Designing a nanobody against a salivary secreted peptide

The target is a salivary secreted peptide from Aculeata, or possibly one domain of it: MRFRFSAFLLLCAVSLATQEVWECQEDVDDELIWEYVVRRPYRIGGYQEVEADYGPTNARITCIRINSLSDEDNGAAWVTAGGIGYNFVKLKFRSKYSQGLHYRVFVYGRPTPRGLWLF

The starting nanobody, numbered sequentially along its chain, is: QVQLQESGGGLVQAGGSLRLSCAASGQNFIIQRMGWFRQAPGKEREFVALILAASGSTYYADSVQGRFTISRDNAETTVYLQMNSLKPEDTAVYYCAARALIRGRPGEPKSYWGQGTQVTVSS

The predicted pose of the binder on its target:
């Protein structure tokens, strides 16, 4: 299992952004187990928050990828519970002020023995 | 929606061979895994073989291990079941099954089943 976390320091002449990168485990039996789109149009005068929950499921989560689909309608996204190594994940998204949200989430997992036979 | 179409069933003498095919079709889907199940008259549907789409790993029921081979076309969403050394006990309707996601839709993978193809092994 490999987890990478990249951070950039913001200086007066140089912008730094903290970036979390969720890696897929290099396991030959990993499968895409959930795909989800978070979309909210902009709304003047505040922040928008969205929660997305997945599981429990018959798989161990090995990778979570969260792709921003819009420069304006992005903000922050983070895991609030579960995630890598668990059979569930809870995610929260928070918009920029007066902006919307537009993300695509991919979750990969290794099926448990019980989950392997589900059809 | 994902549709599965089996072909290749028929009547064969004991000791013979048969190759089943299953083609998956539809739009914007990602296959997680595909497999074969069978159901003989008066019996419950039973697992035969499966293949994981990403890794190509294969799994077999004990009753067919060493006689049957599941494989796939890397360029297509088609799986095959090569059945060798067939026995009368292999007589059944064979069903193709897939678990798949539809791109851009919330949710978990869903199960899709073919209509089945009859395999009859005469003694």
């Amino acid at each position: 299992m490999r987890f990478r976390f990249s951070a950039f320091l913001l200086l007066c002449a140089v912008s730094l952004a903290t970036q979390e990168v969720w890696e897929c485990q290099e396991d030959v039996d990993d499968e895409l187990i959930w795909e989800y789109v978070v979309r909210r149009p902009y709304r003047i005068g505040g922040y928008q928050e969205v929660e997305a929950d997945y599981g429990p499921t018959n798989a161990r989560i090995t990778c979570i990828r969260i792709n921003s689909l819009s420069d304006e309608d992005n903000g922050a996204a983070w895991v609030t519970a579960g995630g890598i190594g668990y059979n569930f994940v809870k995610l929260k998204f928070r918009s920029k002020y007066s902006q919307g949200l537009h993300y695509r989430v991919f979750v990969y997992g290794r099926p448990t023995p019980r989950g392997l036979w589900l059809f | 929606q994902v549709q599965l179409q089996e072909s290749g069933g028929g009547l064969v003498q004991a000791g013979g061979s048969l190759r089943l095919s299953c083609a998956a079709s539809g739009q914007n889907f990602i296959i997680q895994r595909m497999g074969w199940f069978r159901q003989a008259p008066g019996k419950e549907r039973e697992f035969v073989a499966l293949i994981l789409a990403a890794s190509g790993s294969t799994y077999y029921a004990d009753s067919v291990q060493g006689r049957f081979t599941i494989s796939r076309d890397n360029a297509e969403t088609t799986v095959y079941l090569q059945m060798n050394s067939l026995k009368p006990e292999d007589t059944a309707v064979y069903y193709c099954a897939a678990r798949a996601l539809i791109r851009g839709r919330p949710g978990e993978p869903k199960s899709y089943w073919g209509q089945g193809t009859q395999v009859t092994v005469s003694s």

Every structure and binding effect described here comes from computation, with nothing measured at the bench.

The first candidate changes E to W at position 108, in the nanobody's CDR3, and is a poorer predicted binder than the starting design. The glutamate rests against target Y54, whereas with tryptophan the model cannot place the nanobody reliably. The large ring may be hard to fit there. The starting design remains the template, the best design so far, on which each candidate is built and judged.

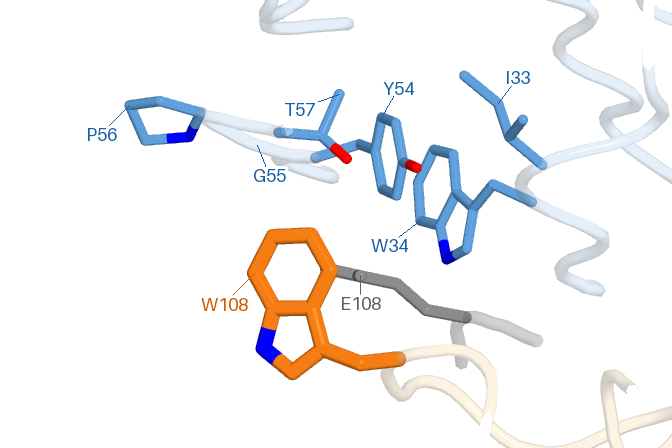
E to W at position 108 near target I33, W34 and Y54, with the old side chain gray, the new one orange and target residues blue. Dashes in these pictures mark polar contacts in a single prediction; the description keeps to bonds found in a majority of the models.

Changing P to N at position 109, also in CDR3, makes the nanobody more likely to bind, by the model. Proline only grazes target I33, while asparagine hydrogen-bonds to its backbone. Proline has no hydrogen-bond donor, so the new link to the target's strand plausibly outweighs the losses elsewhere, which include a bond from binder Y59 to target D29. N109 joins the template.

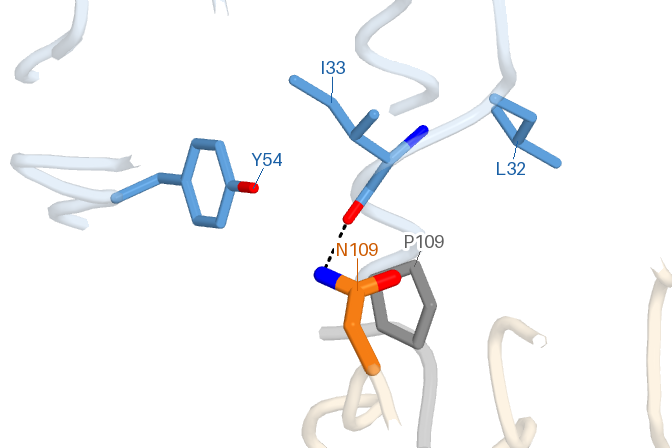
P to N at position 109, with target L32, I33 and Y54.

Q to V at position 32, in CDR1, is expected to hurt badly. The glutamine lies against target E31 and hydrogen-bonds to the backbone of target L32. Valine's short, nonpolar side chain cannot form such a bond, which may be why this candidate has no dependable docking position. Q32 stays.

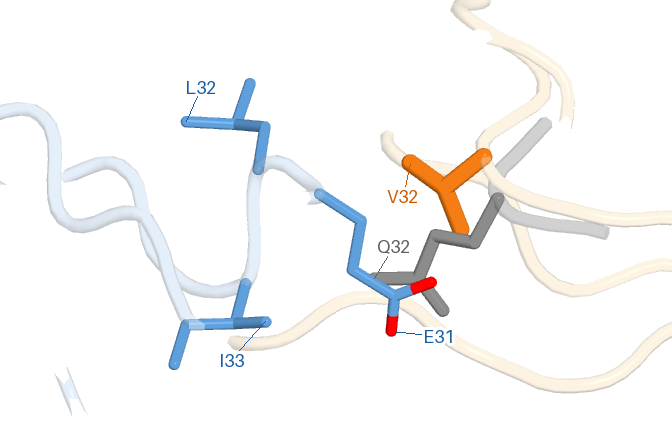
Q to V at position 32, with target E31, L32 and I33.

The candidate with G to S at position 107, in CDR3, outperforms the template in silico. Glycine just brushes target W34 and E35. Serine settles against E35 and hydrogen-bonds to its backbone, including the main-chain pairing typical of neighboring strands. Being less flexible than glycine, it may also help hold the loop in that arrangement. S107 is carried forward.

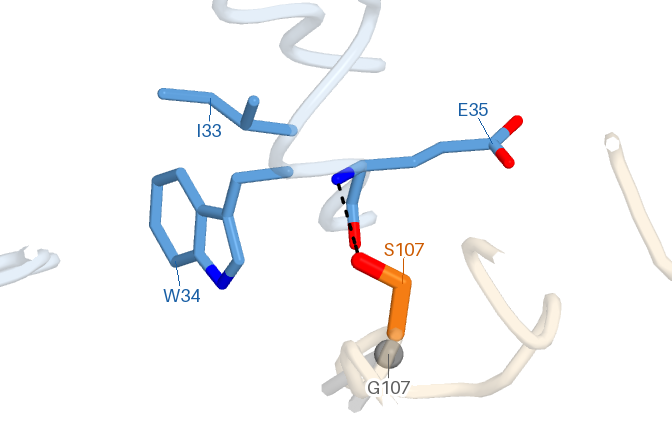
G to S at position 107, with target I33, W34 and E35.

N to Y at position 109 gives a much poorer predicted binder. Asparagine bonds to the backbone of target I33, but with tyrosine the model finds no convincing arrangement of the complex. Together with the proline result, this suggests that the site suits a compact polar group able to reach the backbone. N109 remains.

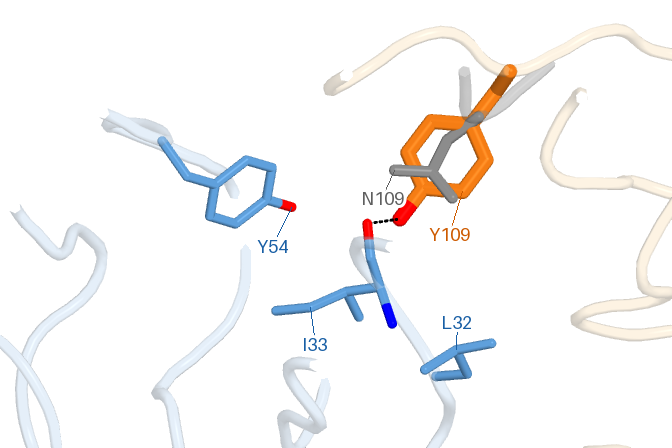
N to Y at position 109, with target L32, I33 and Y54.

The next candidate pairs R to K at position 33, in CDR1, with R to P at position 103, in CDR3, and is predicted to destabilize the complex severely. Binder R33 forms a salt bridge with target E31 and bonds to the backbone of target G115. Lysine gives up both, bonding to the backbone of target V28 instead, though it still touches target F119. Proline loses the salt bridge from binder R103 to target E35, and the nanobody shifts. Losing these charge pairs is a plausible cause, but the blame cannot be divided between the changes. Both arginines stay.

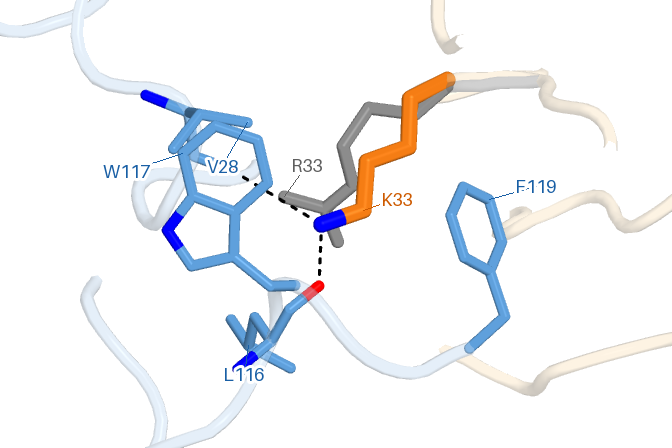
R to K at position 33, with the old binder laid onto the new pose and target V28, L116, W117 and F119 shown.

With Y to R at position 59, in CDR2, the nanobody is far less likely to bind, by the model. The tyrosine leans on target L116, while arginine finds no lasting partner. The nanobody moves, and its L50 loses hold of target L116 and W117. An aromatic ring probably suits this greasy patch better than a flexible, charged chain, and Y59 is kept.

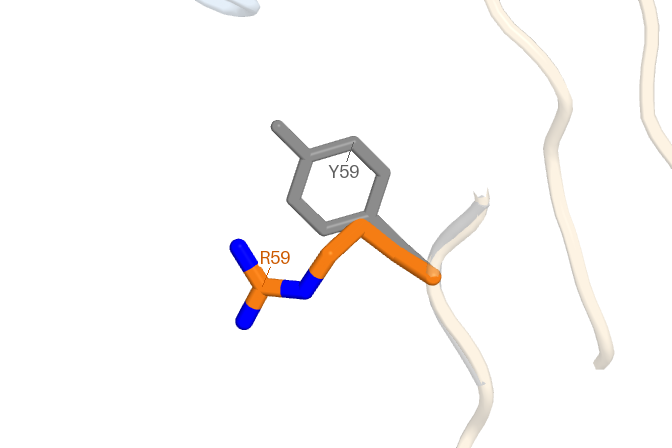
Y to R at position 59, with the old binder laid onto the new pose and no target residue close enough to be drawn.

Combining L to F at position 101 with S to R at position 107, both in CDR3, underperforms by a wide margin in silico. Phenylalanine keeps the leucine's contacts with target L32 and I33 and adds W34. Arginine keeps the main-chain pairing with target E35 and gains a salt bridge to it, but loses serine's additional backbone bond and sits near the like charge of binder R104. Binder N109 and P106 also let go of target I33 and Y36. Crowding or repulsion could be responsible, and neither change is adopted.

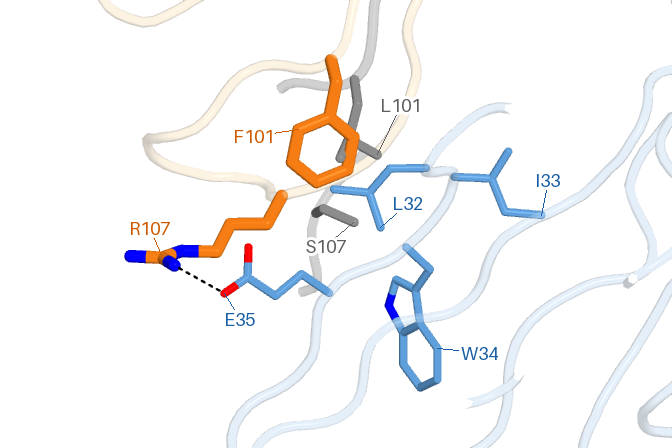
S to R at position 107 and L to F at position 101, with target L32, I33, W34 and E35.

R to T at position 105, in CDR3, is predicted to stabilize the complex. Arginine simply lies against target V37, whereas threonine keeps that contact and adds a hydrogen bond to the V37 backbone. Binder L101 now reaches target W34 as well. A short polar residue seems well placed to extend the loop's grip along the strand, and T105 enters the template.

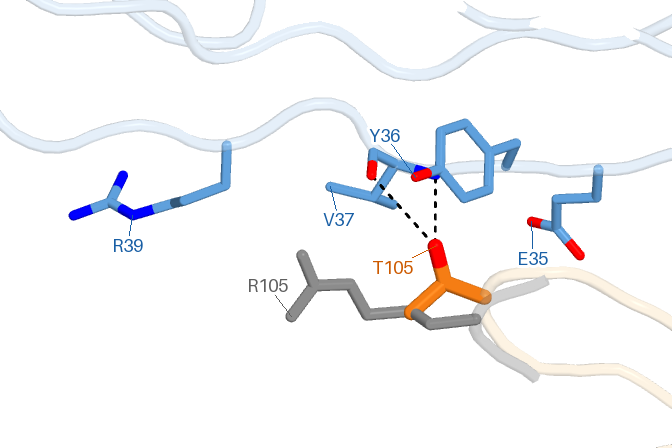
R to T at position 105, with target E35, Y36, V37 and R39.

A candidate with Q to N at position 32 is a poorer predicted binder. Like glutamine, asparagine touches target E31 and bonds to the backbone of target L32, but binder T105 loses its bond to target V37. The amide is one carbon closer to the main chain, so it may make the same contacts with less comfortable geometry. The template keeps Q32.

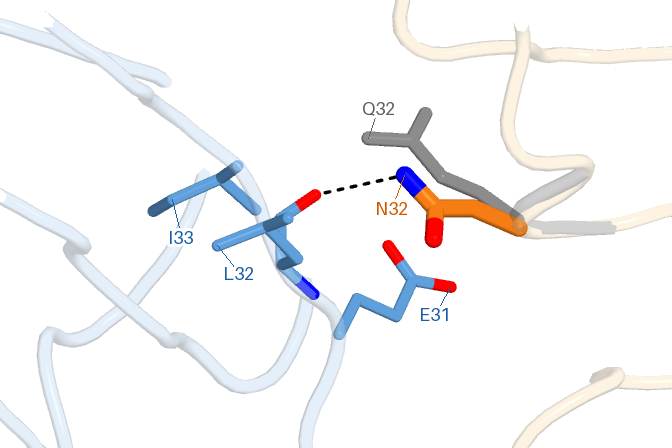
Q to N at position 32, with target E31, L32 and I33.

L to D at position 50, in CDR2, together with A to P at framework position 97, is expected to hurt a great deal. The leucine nestles among target L116, W117 and F119, and the alanine touches F119. In a shifted pose, aspartate forms a salt bridge with target R114 and a hydrogen bond to W117, while proline also meets W117. All of these positions' contact with F119 is gone, as is that of binder F37. The new polar bonds apparently cannot replace the hydrophobic fit, though either change could be the cause. Both are dropped.

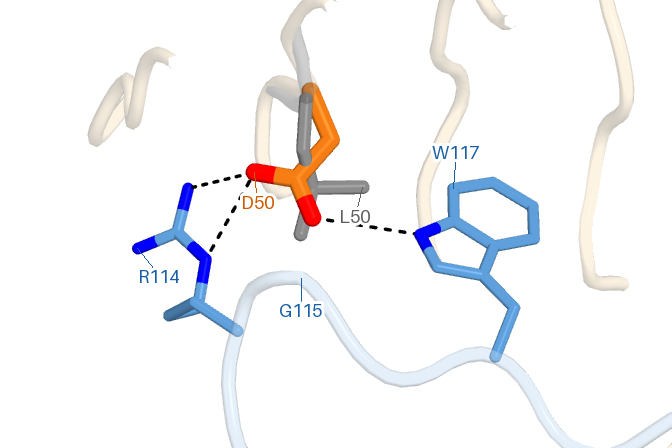
L to D at position 50, with the old binder laid onto the new pose and target R114, G115 and W117 shown.

Making I to V at position 30, in CDR1, along with S to A at position 55, in CDR2, yields a better predicted binder. Isoleucine and valine both merely skim target L32. Alanine still touches target D29 but gives up serine's hydrogen bond to it and the contact with target V28. Binder R33 picks up contact with target F119, while other contacts around target D29 disappear. None of this clearly explains the gain. Both changes go into the template.

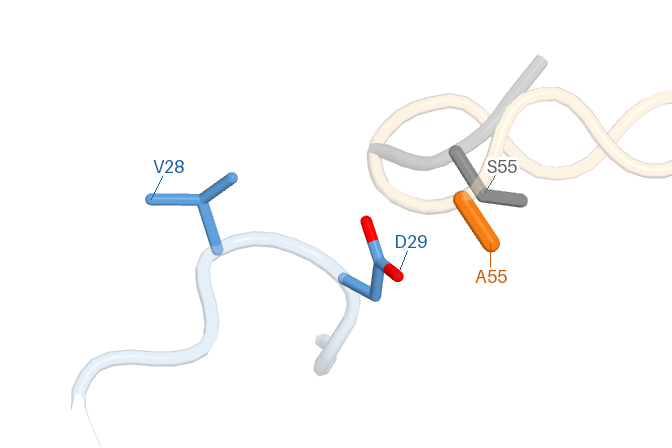
S to A at position 55, with target V28 and D29.

L to R at position 52 and A to G at position 54, both in CDR2, leave the nanobody much less likely to bind, by the model. The leucine makes only glancing contact with target E31 and L116, while arginine presses against L116 and bonds to the backbone of target D29. Glycine loses the alanine's faint contact with target D29 and D30. Elsewhere, binder A55 leaves D29 and binder T105 loses its bond to target V37. This candidate alone cannot show which change matters, and neither is kept.

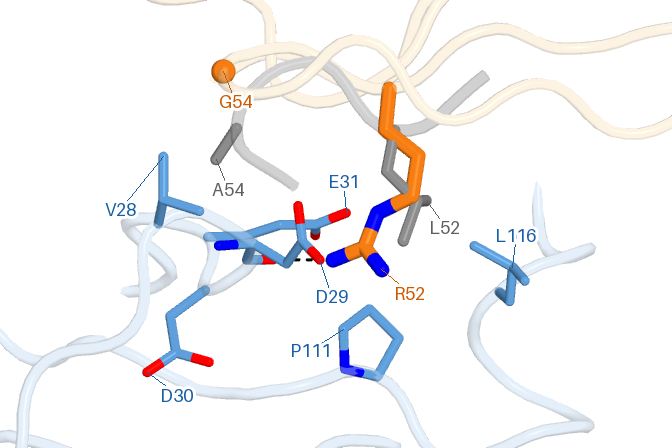
L to R at position 52 and A to G at position 54, with target V28, D29, D30, E31, P111 and L116.

Reverting A to S at position 55 makes no real difference in silico. Alanine rests on target D29, and serine hardly reaches it. Since this candidate still carries V30, the earlier gain probably owes more to I to V at position 30, for reasons the contacts do not reveal. The template retains A55.

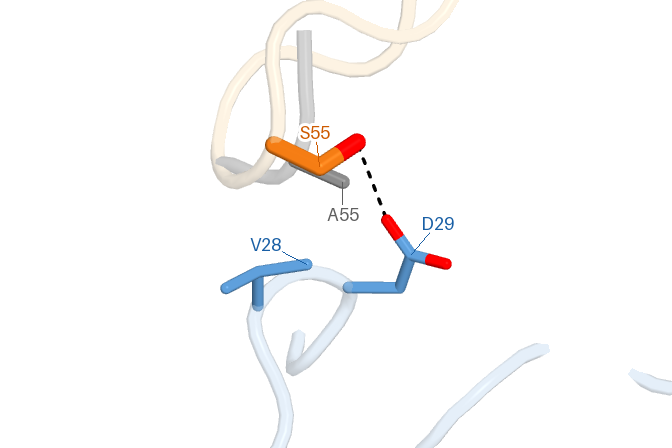
A to S at position 55, with target V28 and D29.

On its own, L to R at position 52 is predicted to destabilize the complex strongly, so it needs no help from the glycine at 54. In place of leucine's light touch, arginine forms a salt bridge with target E31, bonds to the backbone of target D29 and contacts target P111 and L116. However, it also approaches the positive charge of target R110, and binder T105 comes away from target V37. Both R52 candidates lose that bond to V37, hinting that the long side chain disturbs how the whole nanobody sits. L52 stays.

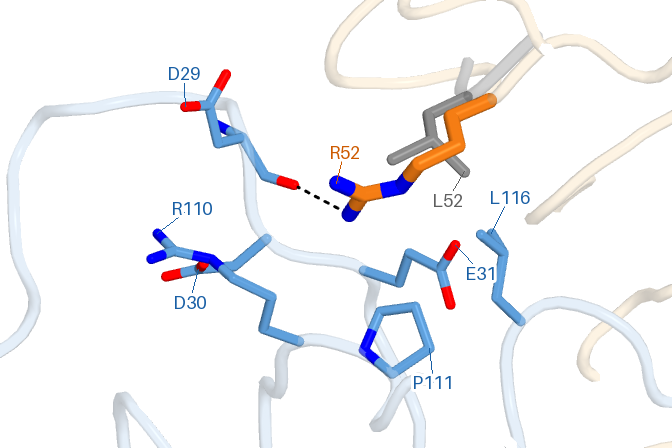
L to R at position 52, with target D29, D30, E31, R110, P111 and L116.

Tried on the updated template, Q to N at position 32 again underperforms in silico. The contacts with target E31 and L32 persist, and binder L52 gains contact with target L116. This time binder T105 keeps its bond, so that loss cannot be the general explanation. Glutamine's extra reach remains a reasonable guess, and Q32 is retained.

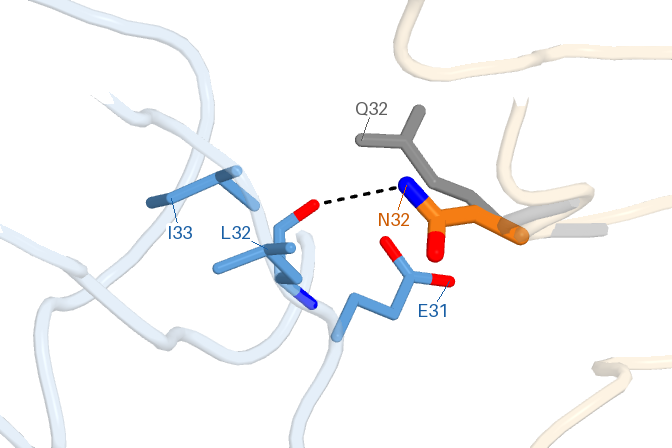
Q to N at position 32, with target E31, L32 and I33.

L to W at position 101 makes for a far poorer predicted binder. Leucine fits against target L32, I33 and W34. Tryptophan bonds to the L32 backbone and touches target E35, but abandons I33 and W34, while binder T105 and P106 lose target V37 and Y36. The bulky ring may pry CDR3 off the strand, so the template keeps its leucine.

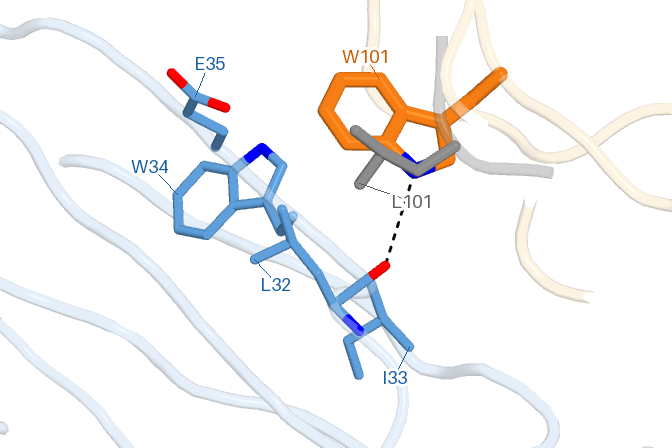
L to W at position 101, with target L32, I33, W34 and E35.

With L to M at position 101, predicted binding is about level with the template. Methionine preserves the contacts with target L32, I33 and W34 and also reaches E35. A flexible hydrophobic chain of similar size seems to fit without disturbing its neighbors, but it offers no advantage, and L101 stays.

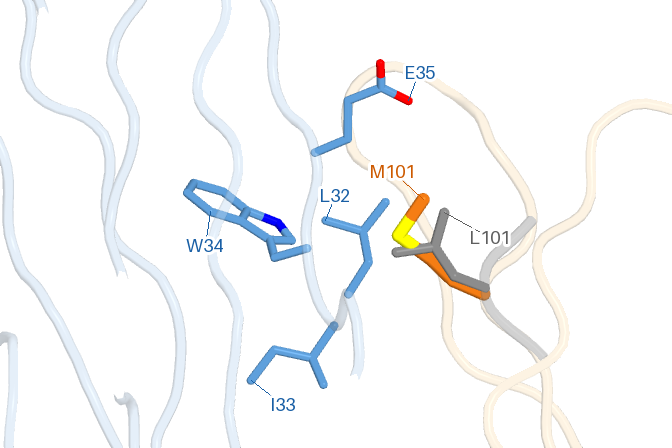
L to M at position 101, with target L32, I33, W34 and E35.

The best design overall carries I to V at position 30, S to A at 55, R to T at 105, G to S at 107 and P to N at 109. It is a far better predicted binder than the starting nanobody, and the model is confident in its interface.

Its sequence is: QVQLQESGGGLVQAGGSLRLSCAASGQNFVIQRMGWFRQAPGKEREFVALILAAAGSTYYADSVQGRFTISRDNAETTVYLQMNSLKPEDTAVYYCAARALIRGTPSENKSYWGQGTQVTVSS

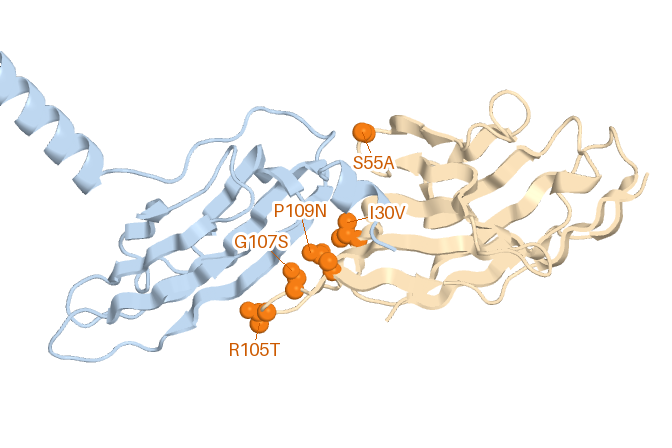
The whole final complex, with the target pale blue, the binder pale orange and the side chains that differ from the start as orange spheres.

The predictions favor a binder that follows the target's strand from E31 to V37 and hydrogen-bonds to its backbone. In CDR3, that calls for small polar residues: binder T105, S107 and N109 meet target V37, E35 and I33, respectively. In CDR1, glutamine at 32 is preferred for reaching target L32. Position 101 suits a medium-sized hydrophobic chain, leucine or methionine, while binder R33 and R103 supply salt bridges to target E31 and E35.

The predictions also favor keeping a nonpolar cover over the target's tail, from L116 to F119, provided chiefly by binder F37, F47, L50, Y59, A97 and W113. Position 55 accepts either alanine or serine. The changes to avoid are large aromatic rings at binder positions 101, 108 and 109, a shorter side chain at 32, and arginine at 52 or 59. New salt bridges deserve caution too, since every candidate that gains one at a changed position is a much poorer predicted binder and loses existing contacts along the way.